Side-chain replacements in a minibinder against a Thermogemmatispora helix-turn-helix protein

A tryptophan near the start of the target chain was the most distinctive residue of this site, sitting on a helix beside a glutamate, a valine and a leucine. The target was a helix-turn-helix domain-containing protein from Thermogemmatispora, possibly just one domain of it, and the binder was an 89-residue minibinder. All structures and binding effects described here were computed, and none was measured.

Target sequence: MHKTTIWERVLMEEEYFSAEDIARMLHVNIKRVYQWIKESRLKAANIGTKRRPNYRITRKALQDFLNQGDAR

Starting binder: SEIEIAKRAARTMRERVSNKTAKSAIDYLLRKADALQRMKRRARGREGKREARRELRILKLQVEVIFSLLDKKPLGFPSFSELERAVAQ

In the starting model, the binder's third helix lay across the target's Trp7, Glu8, Val10 and Leu11 and ended beside Leu62, Gln63 and Leu66. Its second helix faced the target's Leu26, His27, Trp36 and Phe65. Each round made one or two replacements in the best design so far, which I call the reference.

Round 1. Swapping in K20M+I66L was predicted to leave a much weaker binder. Lys20, on the binder's second helix, had rested against the target's Asp70, while Ile66, on the third, only grazed the target's Met25 and Leu26. The variant could not be placed reliably on the target. Losing a positive charge beside an aspartate may have hurt, but so may reshaping position 66.

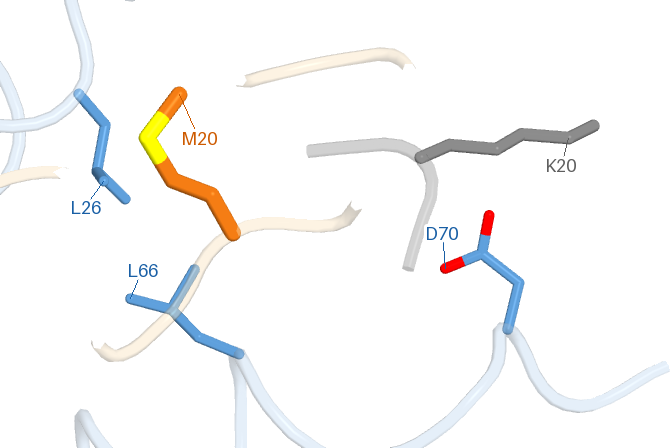
K20M laid onto the earlier design's pose near target Leu26, Leu66 and Asp70, with the old side chain gray, the new one orange and target residues blue. In every panel, a dashed line is a polar contact in that particular model; the discussion ignores those that don't recur across predictions.

Round 2. The computed consequence of T21Y+V65F was weakened binding. On the second helix, Thr21 had touched the target's Leu26, Trp36 and Phe65, and tyrosine exchanged Leu26 for Arg32. On the third, Val65 had covered the target's Trp7, Val10 and Leu11, and phenylalanine exchanged Leu11 for Met25. The binder's Ser68 gained a hydrogen bond to target Arg59, yet one or both rings were perhaps too bulky for spots that had held small side chains.

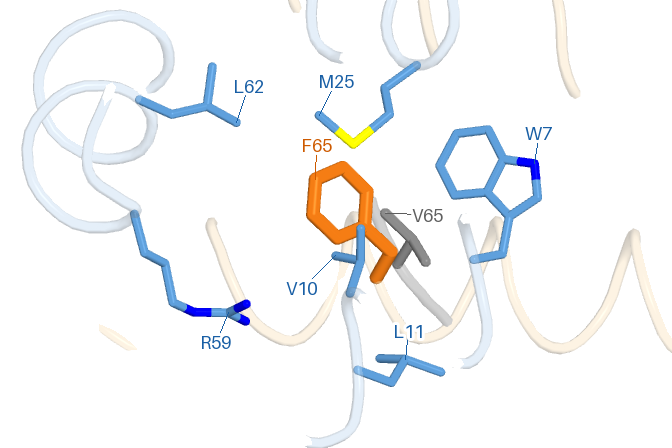
V65F among target Trp7, Val10, Leu11 and Met25.

Round 3. The T21V+S79T variant's predicted affinity rose above that of the reference. Valine kept the target's Trp36 and Phe65 and reached Leu66 in place of Leu26. It has threonine's shape with a methyl for the hydroxyl, which should suit such nonpolar neighbours. Loop position 79 had no lasting target contact either way, so I suspect Val21 mattered more, though it was never tested alone. The binder's Ile58, Leu61 and Ile66 also picked up target Thr5, Leu11 and Trp7 respectively, while Ala25, Glu64 and Asp71 lost contacts. This variant became the reference.

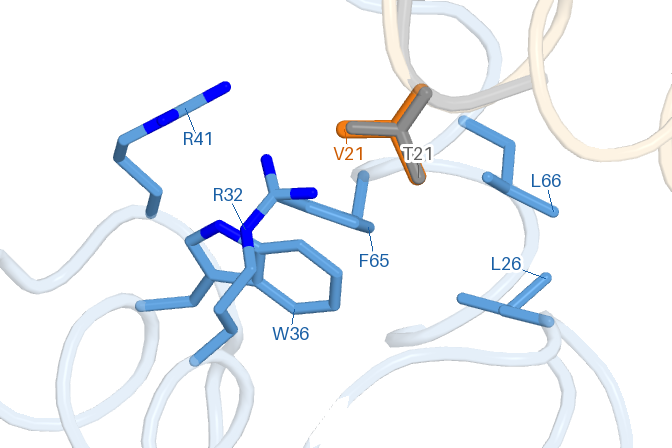
T21V with target Leu26, Trp36, Phe65 and Leu66.

Round 4. For R57Y+K72P, the modelled change in binding was a decrease. Arg57, on the third helix, had formed a salt bridge with the target's Glu8, which tyrosine reduced to a hydrogen bond. Lys72, in the loop after that helix, had leaned on the target's Asn67, and proline did not. The contacts just gained by the binder's Ile58, Leu61 and Ile66 disappeared too. This pair alone could not show which replacement was responsible.

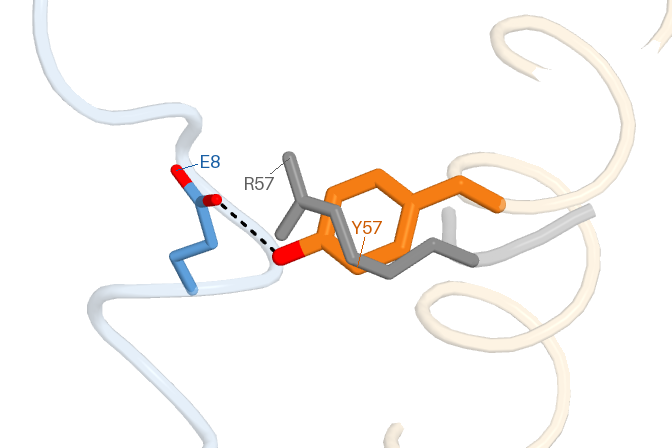
R57Y beside target Glu8.

Round 5. Under L30I+R57Y, predicted affinity moved downward. Tyr57 again hydrogen-bonded to the target's Glu8, this time packing against it as well, and the same third-helix contacts were lost. Position 30, on the second helix, stayed clear of the target as either residue. Isoleucine branches close to the backbone and might have disturbed the binder's own packing, but that was not tested separately.

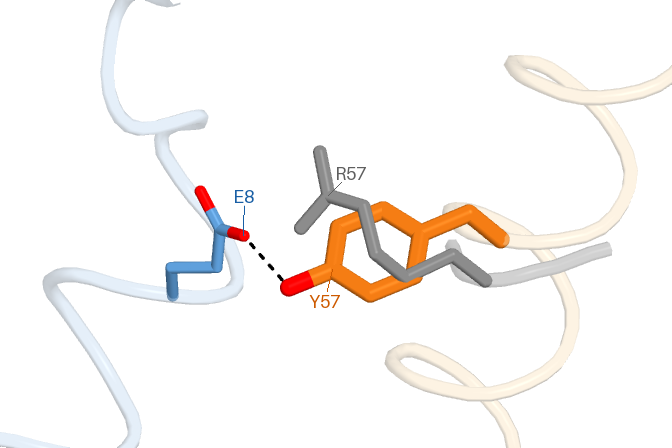
R57Y and target Glu8 in the variant that also carried L30I.

Round 6. Introducing N19Q+L61M was expected to make the binder far weaker. Asn19, in the loop before the second helix, had hydrogen-bonded to the backbone of the target's Phe65 and Gln68 and touched Leu66. Leu61, on the third helix, had lain against the target's Glu8 and Leu11. No dependable complex emerged. Backbone hydrogen bonds demand exact reach, so glutamine's extra carbon was a plausible cause, as was the more flexible methionine.

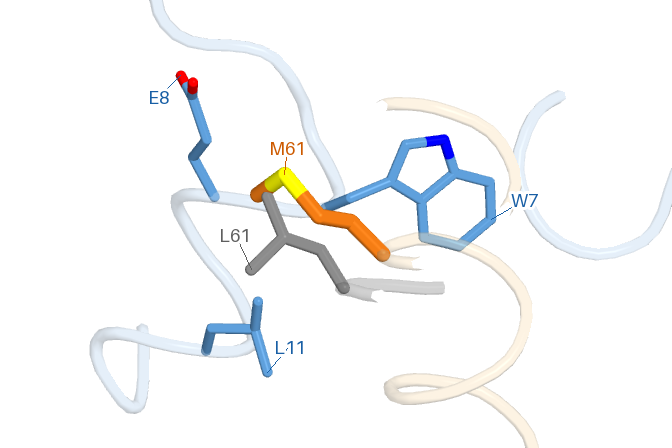
L61M near target Trp7, Glu8 and Leu11.

Round 7. With V21M+L61H, the predicted consequence was greatly weakened binding. Val21 had nestled against the target's Trp36, Phe65 and Leu66, and Leu61 against its Glu8 and Leu11. Again the model found no trustworthy arrangement. Methionine may have been too long for the first spot, or histidine too polar for the second.

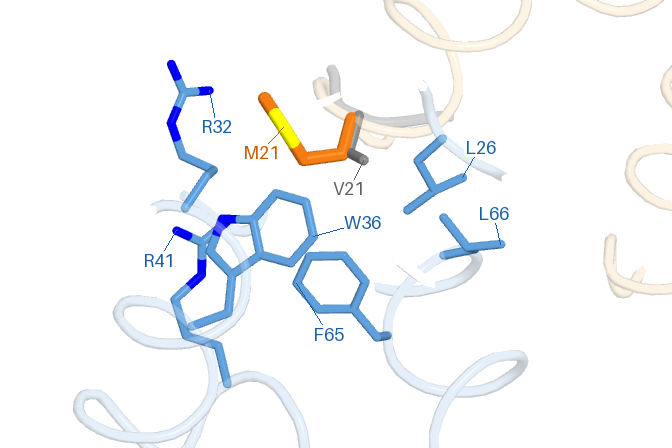
V21M near target Trp36, Phe65 and Leu66.

Round 8. The I26L variant's computed affinity stayed about level with the reference. This second-helix position made no steady contact with the target before or after, and the binder apparently tolerated either nonpolar isomer there. The replacement was not kept.

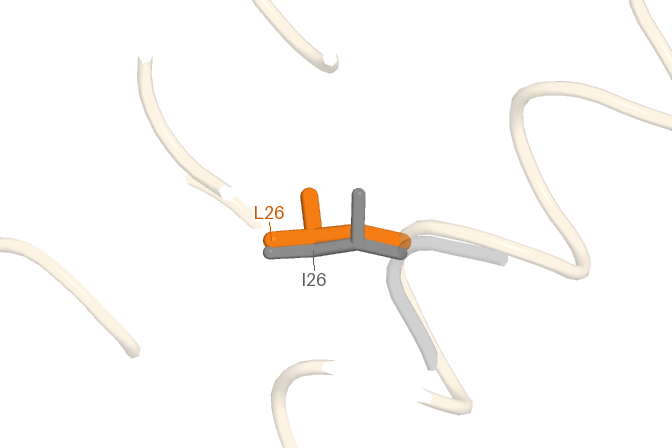
I26L, with no target residue close enough to be drawn.

Round 9. For R54Y+L69V, the predicted change was a large decrease in binding. Leu69, at the end of the third helix, had packed against the target's Arg59, Leu62, Gln63 and Leu66, with a backbone hydrogen bond to Asn67. The shorter valine kept only Leu62 and Gln63. Earlier on that helix, Arg54 had merely brushed the target's Lys3 and Thr5, and tyrosine made no steady contact. The loss at 69 looked the likelier cause, although the binder's Lys20, Ile58 and Ile66 also lost contacts.

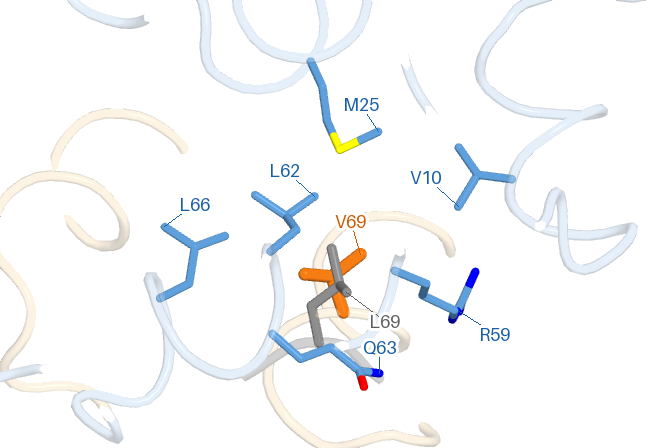
L69V with target Arg59, Leu62, Gln63 and Leu66.

Round 10. Under K72P alone, modelled affinity fell. The binder's loop lost its contact with target Asn67, and Ile58, Leu61 and Ile66 gave up the same contacts as in round 4. Proline restricts the backbone, so it may have altered how the neighbouring helix was seated. It could therefore have accounted for round 4 without any help from Tyr57.

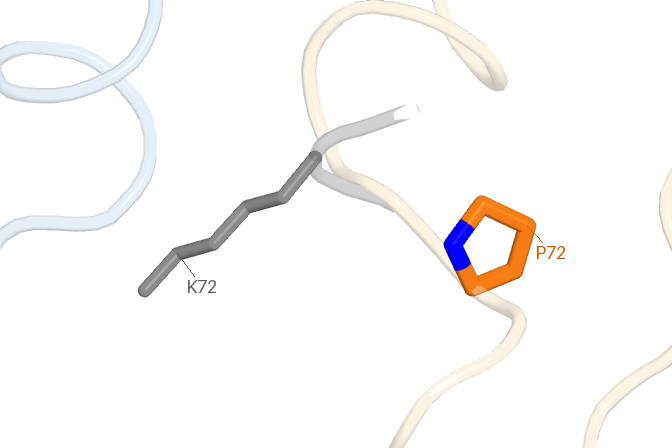
K72P with the old binder laid onto the new pose and no target residue near enough to be drawn.

Round 11. Swapping in A22M+K72E gave a weaker binder in the prediction. On the second helix, Ala22 had hardly reached the target's Leu66, whereas methionine packed against it. Glu72, like proline before it, lost the target's Asn67, and the binder's Leu69 let go of Gln63. Both replacements of Lys72 thus pointed to some value in lysine, though methionine's own effect remained unknown.

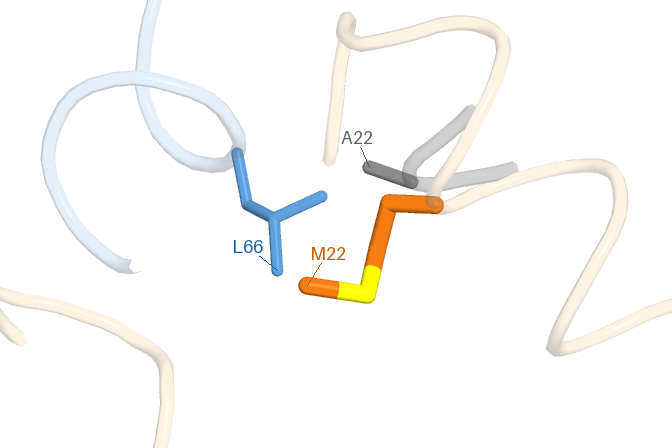
A22M beside target Leu66.

Round 12. The expected consequence of R57I+L70V was weakened binding. Isoleucine could neither form a salt bridge nor offer a side-chain hydrogen bond, and it lost the target's Glu8 altogether. In the loop, Leu70 had packed on the target's Leu66, while valine only skimmed Leu66 and Asn67. Each replacement gave up a direct interaction, so either could have contributed.

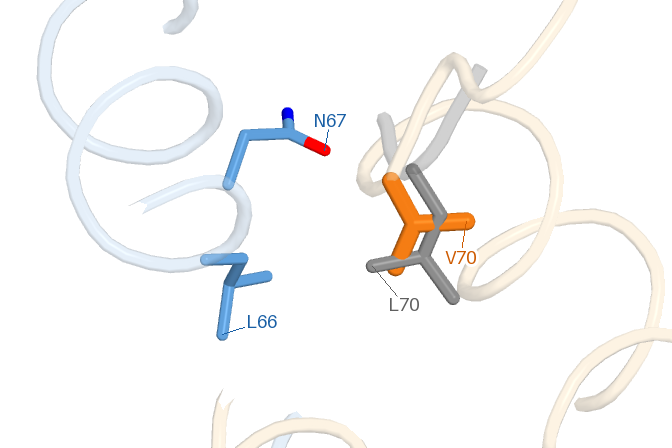
L70V near target Leu66 and Asn67.

Round 13. The L69V+L70I variant's predicted affinity sank far below the reference. Val69 still touched the target's Leu62, Gln63 and Leu66, but lost Arg59 and the backbone hydrogen bond to Asn67. Ile70 made only glancing contact with Leu66 and Asn67. Both Val69 variants had now fared very poorly, suggesting that leucine's reach and backbone geometry mattered at this helix end.

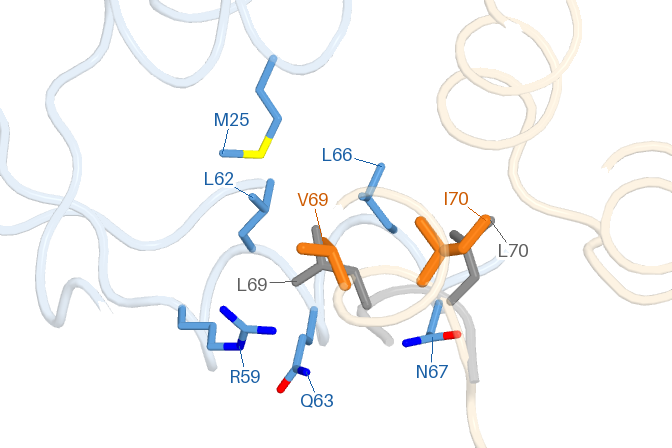
L69V and L70I with target Arg59, Leu62, Gln63, Leu66 and Asn67.

Round 14. For P74V, the computed change in binding was an increase. In the binder's loop, Pro74 had only grazed the target's Arg59, and valine made no steady contact, so direct contacts did not explain the gain. Elsewhere the binder's Ala25 met target Leu26, Leu29 met His27, and Ile58 moved from Thr5 to Trp7, while Leu61 left Glu8 and Leu11. A less constrained loop may have let the helices settle differently. This variant became the reference.

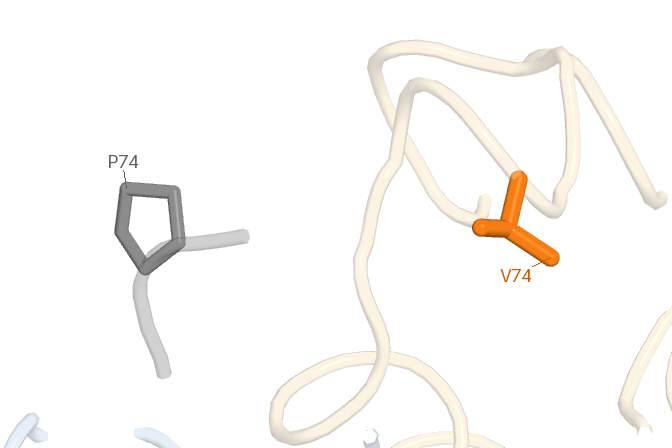
P74V with the old binder laid onto the new pose and no target residue within drawing range.

Round 15. Under L69R, predicted affinity dropped steeply. In the new reference, Leu69 had packed on the target's Leu62 and Leu66 and kept its backbone hydrogen bond to Asn67. With arginine, no convincing binding mode was found. A long, charged side chain probably suited this nonpolar patch badly, and here no second replacement shared the blame.

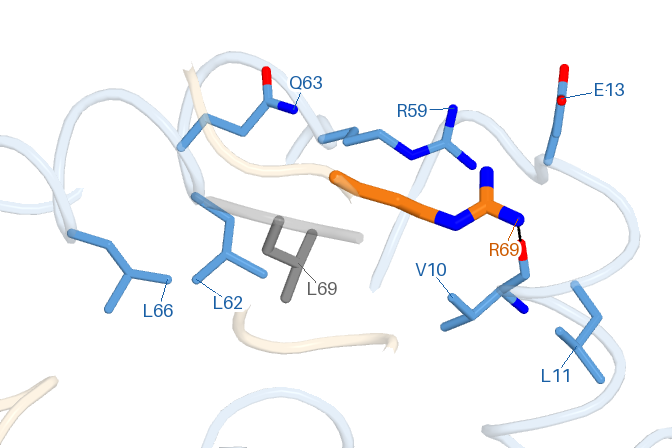
L69R near target Arg59, Leu62, Gln63 and Leu66.

Round 16. Swapping in R57Y alone left a binder predicted to be about as good as the reference. The salt bridge to the target's Glu8 again became a hydrogen bond, and the binder's Leu61 gained contact with Trp7 and Glu8. The charge therefore seemed dispensable, which shifted suspicion in rounds 4 and 5 toward K72P and L30I, although those rounds used an earlier reference. Arg57 was retained.

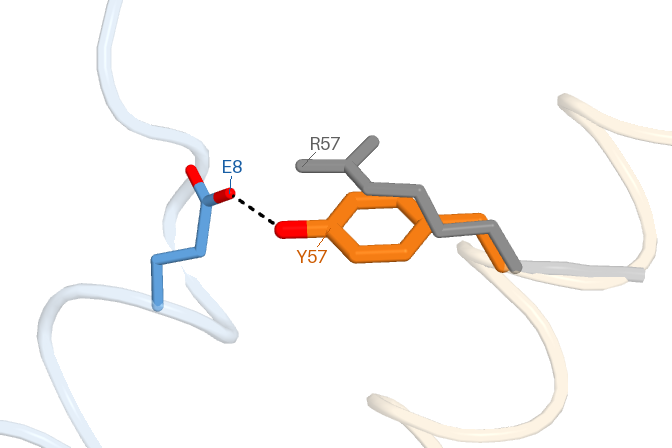
R57Y as a single replacement, beside target Glu8.

The best design overall came from round 14 and carried T21V+P74V+S79T. It was predicted to bind far better than the starting design, with a confidently modelled interface.

Final binder: SEIEIAKRAARTMRERVSNKVAKSAIDYLLRKADALQRMKRRARGREGKREARRELRILKLQVEVIFSLLDKKVLGFPTFSELERAVAQ

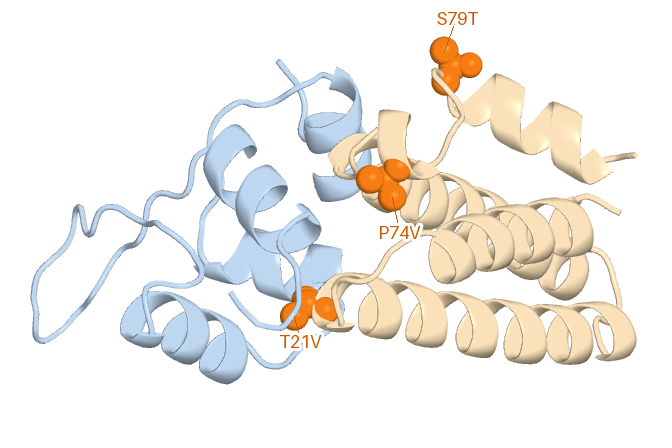
The whole final complex, with the target pale blue, the binder pale orange and side chains that differ from the start as orange spheres.

Taken together, the predictions favored well-fitted nonpolar side chains on this target. The clearest case was leucine at binder position 69, against the target's Leu62 and Leu66. Valine at 21 suited the target's Trp36, Phe65 and Leu66, and valine at 65 covered Trp7, Val10, Leu11 and Met25, with the binder's Ile58 and Gln62 also on Trp7. Around these, the favored design kept Asn19 bonded to the target's backbone, Leu70 and Lys72 in the loop, and valine rather than proline at 74. Position 57 appeared to need only a hydrogen-bonding partner for the target's Glu8, either arginine or tyrosine.

The predictions argued most directly against arginine at binder position 69 and proline at 72. On the weaker evidence of paired replacements, they also disfavored shortening Leu69 or Leu70, enlarging 21 or 65, lengthening Asn19, and replacing Lys20 or Leu61.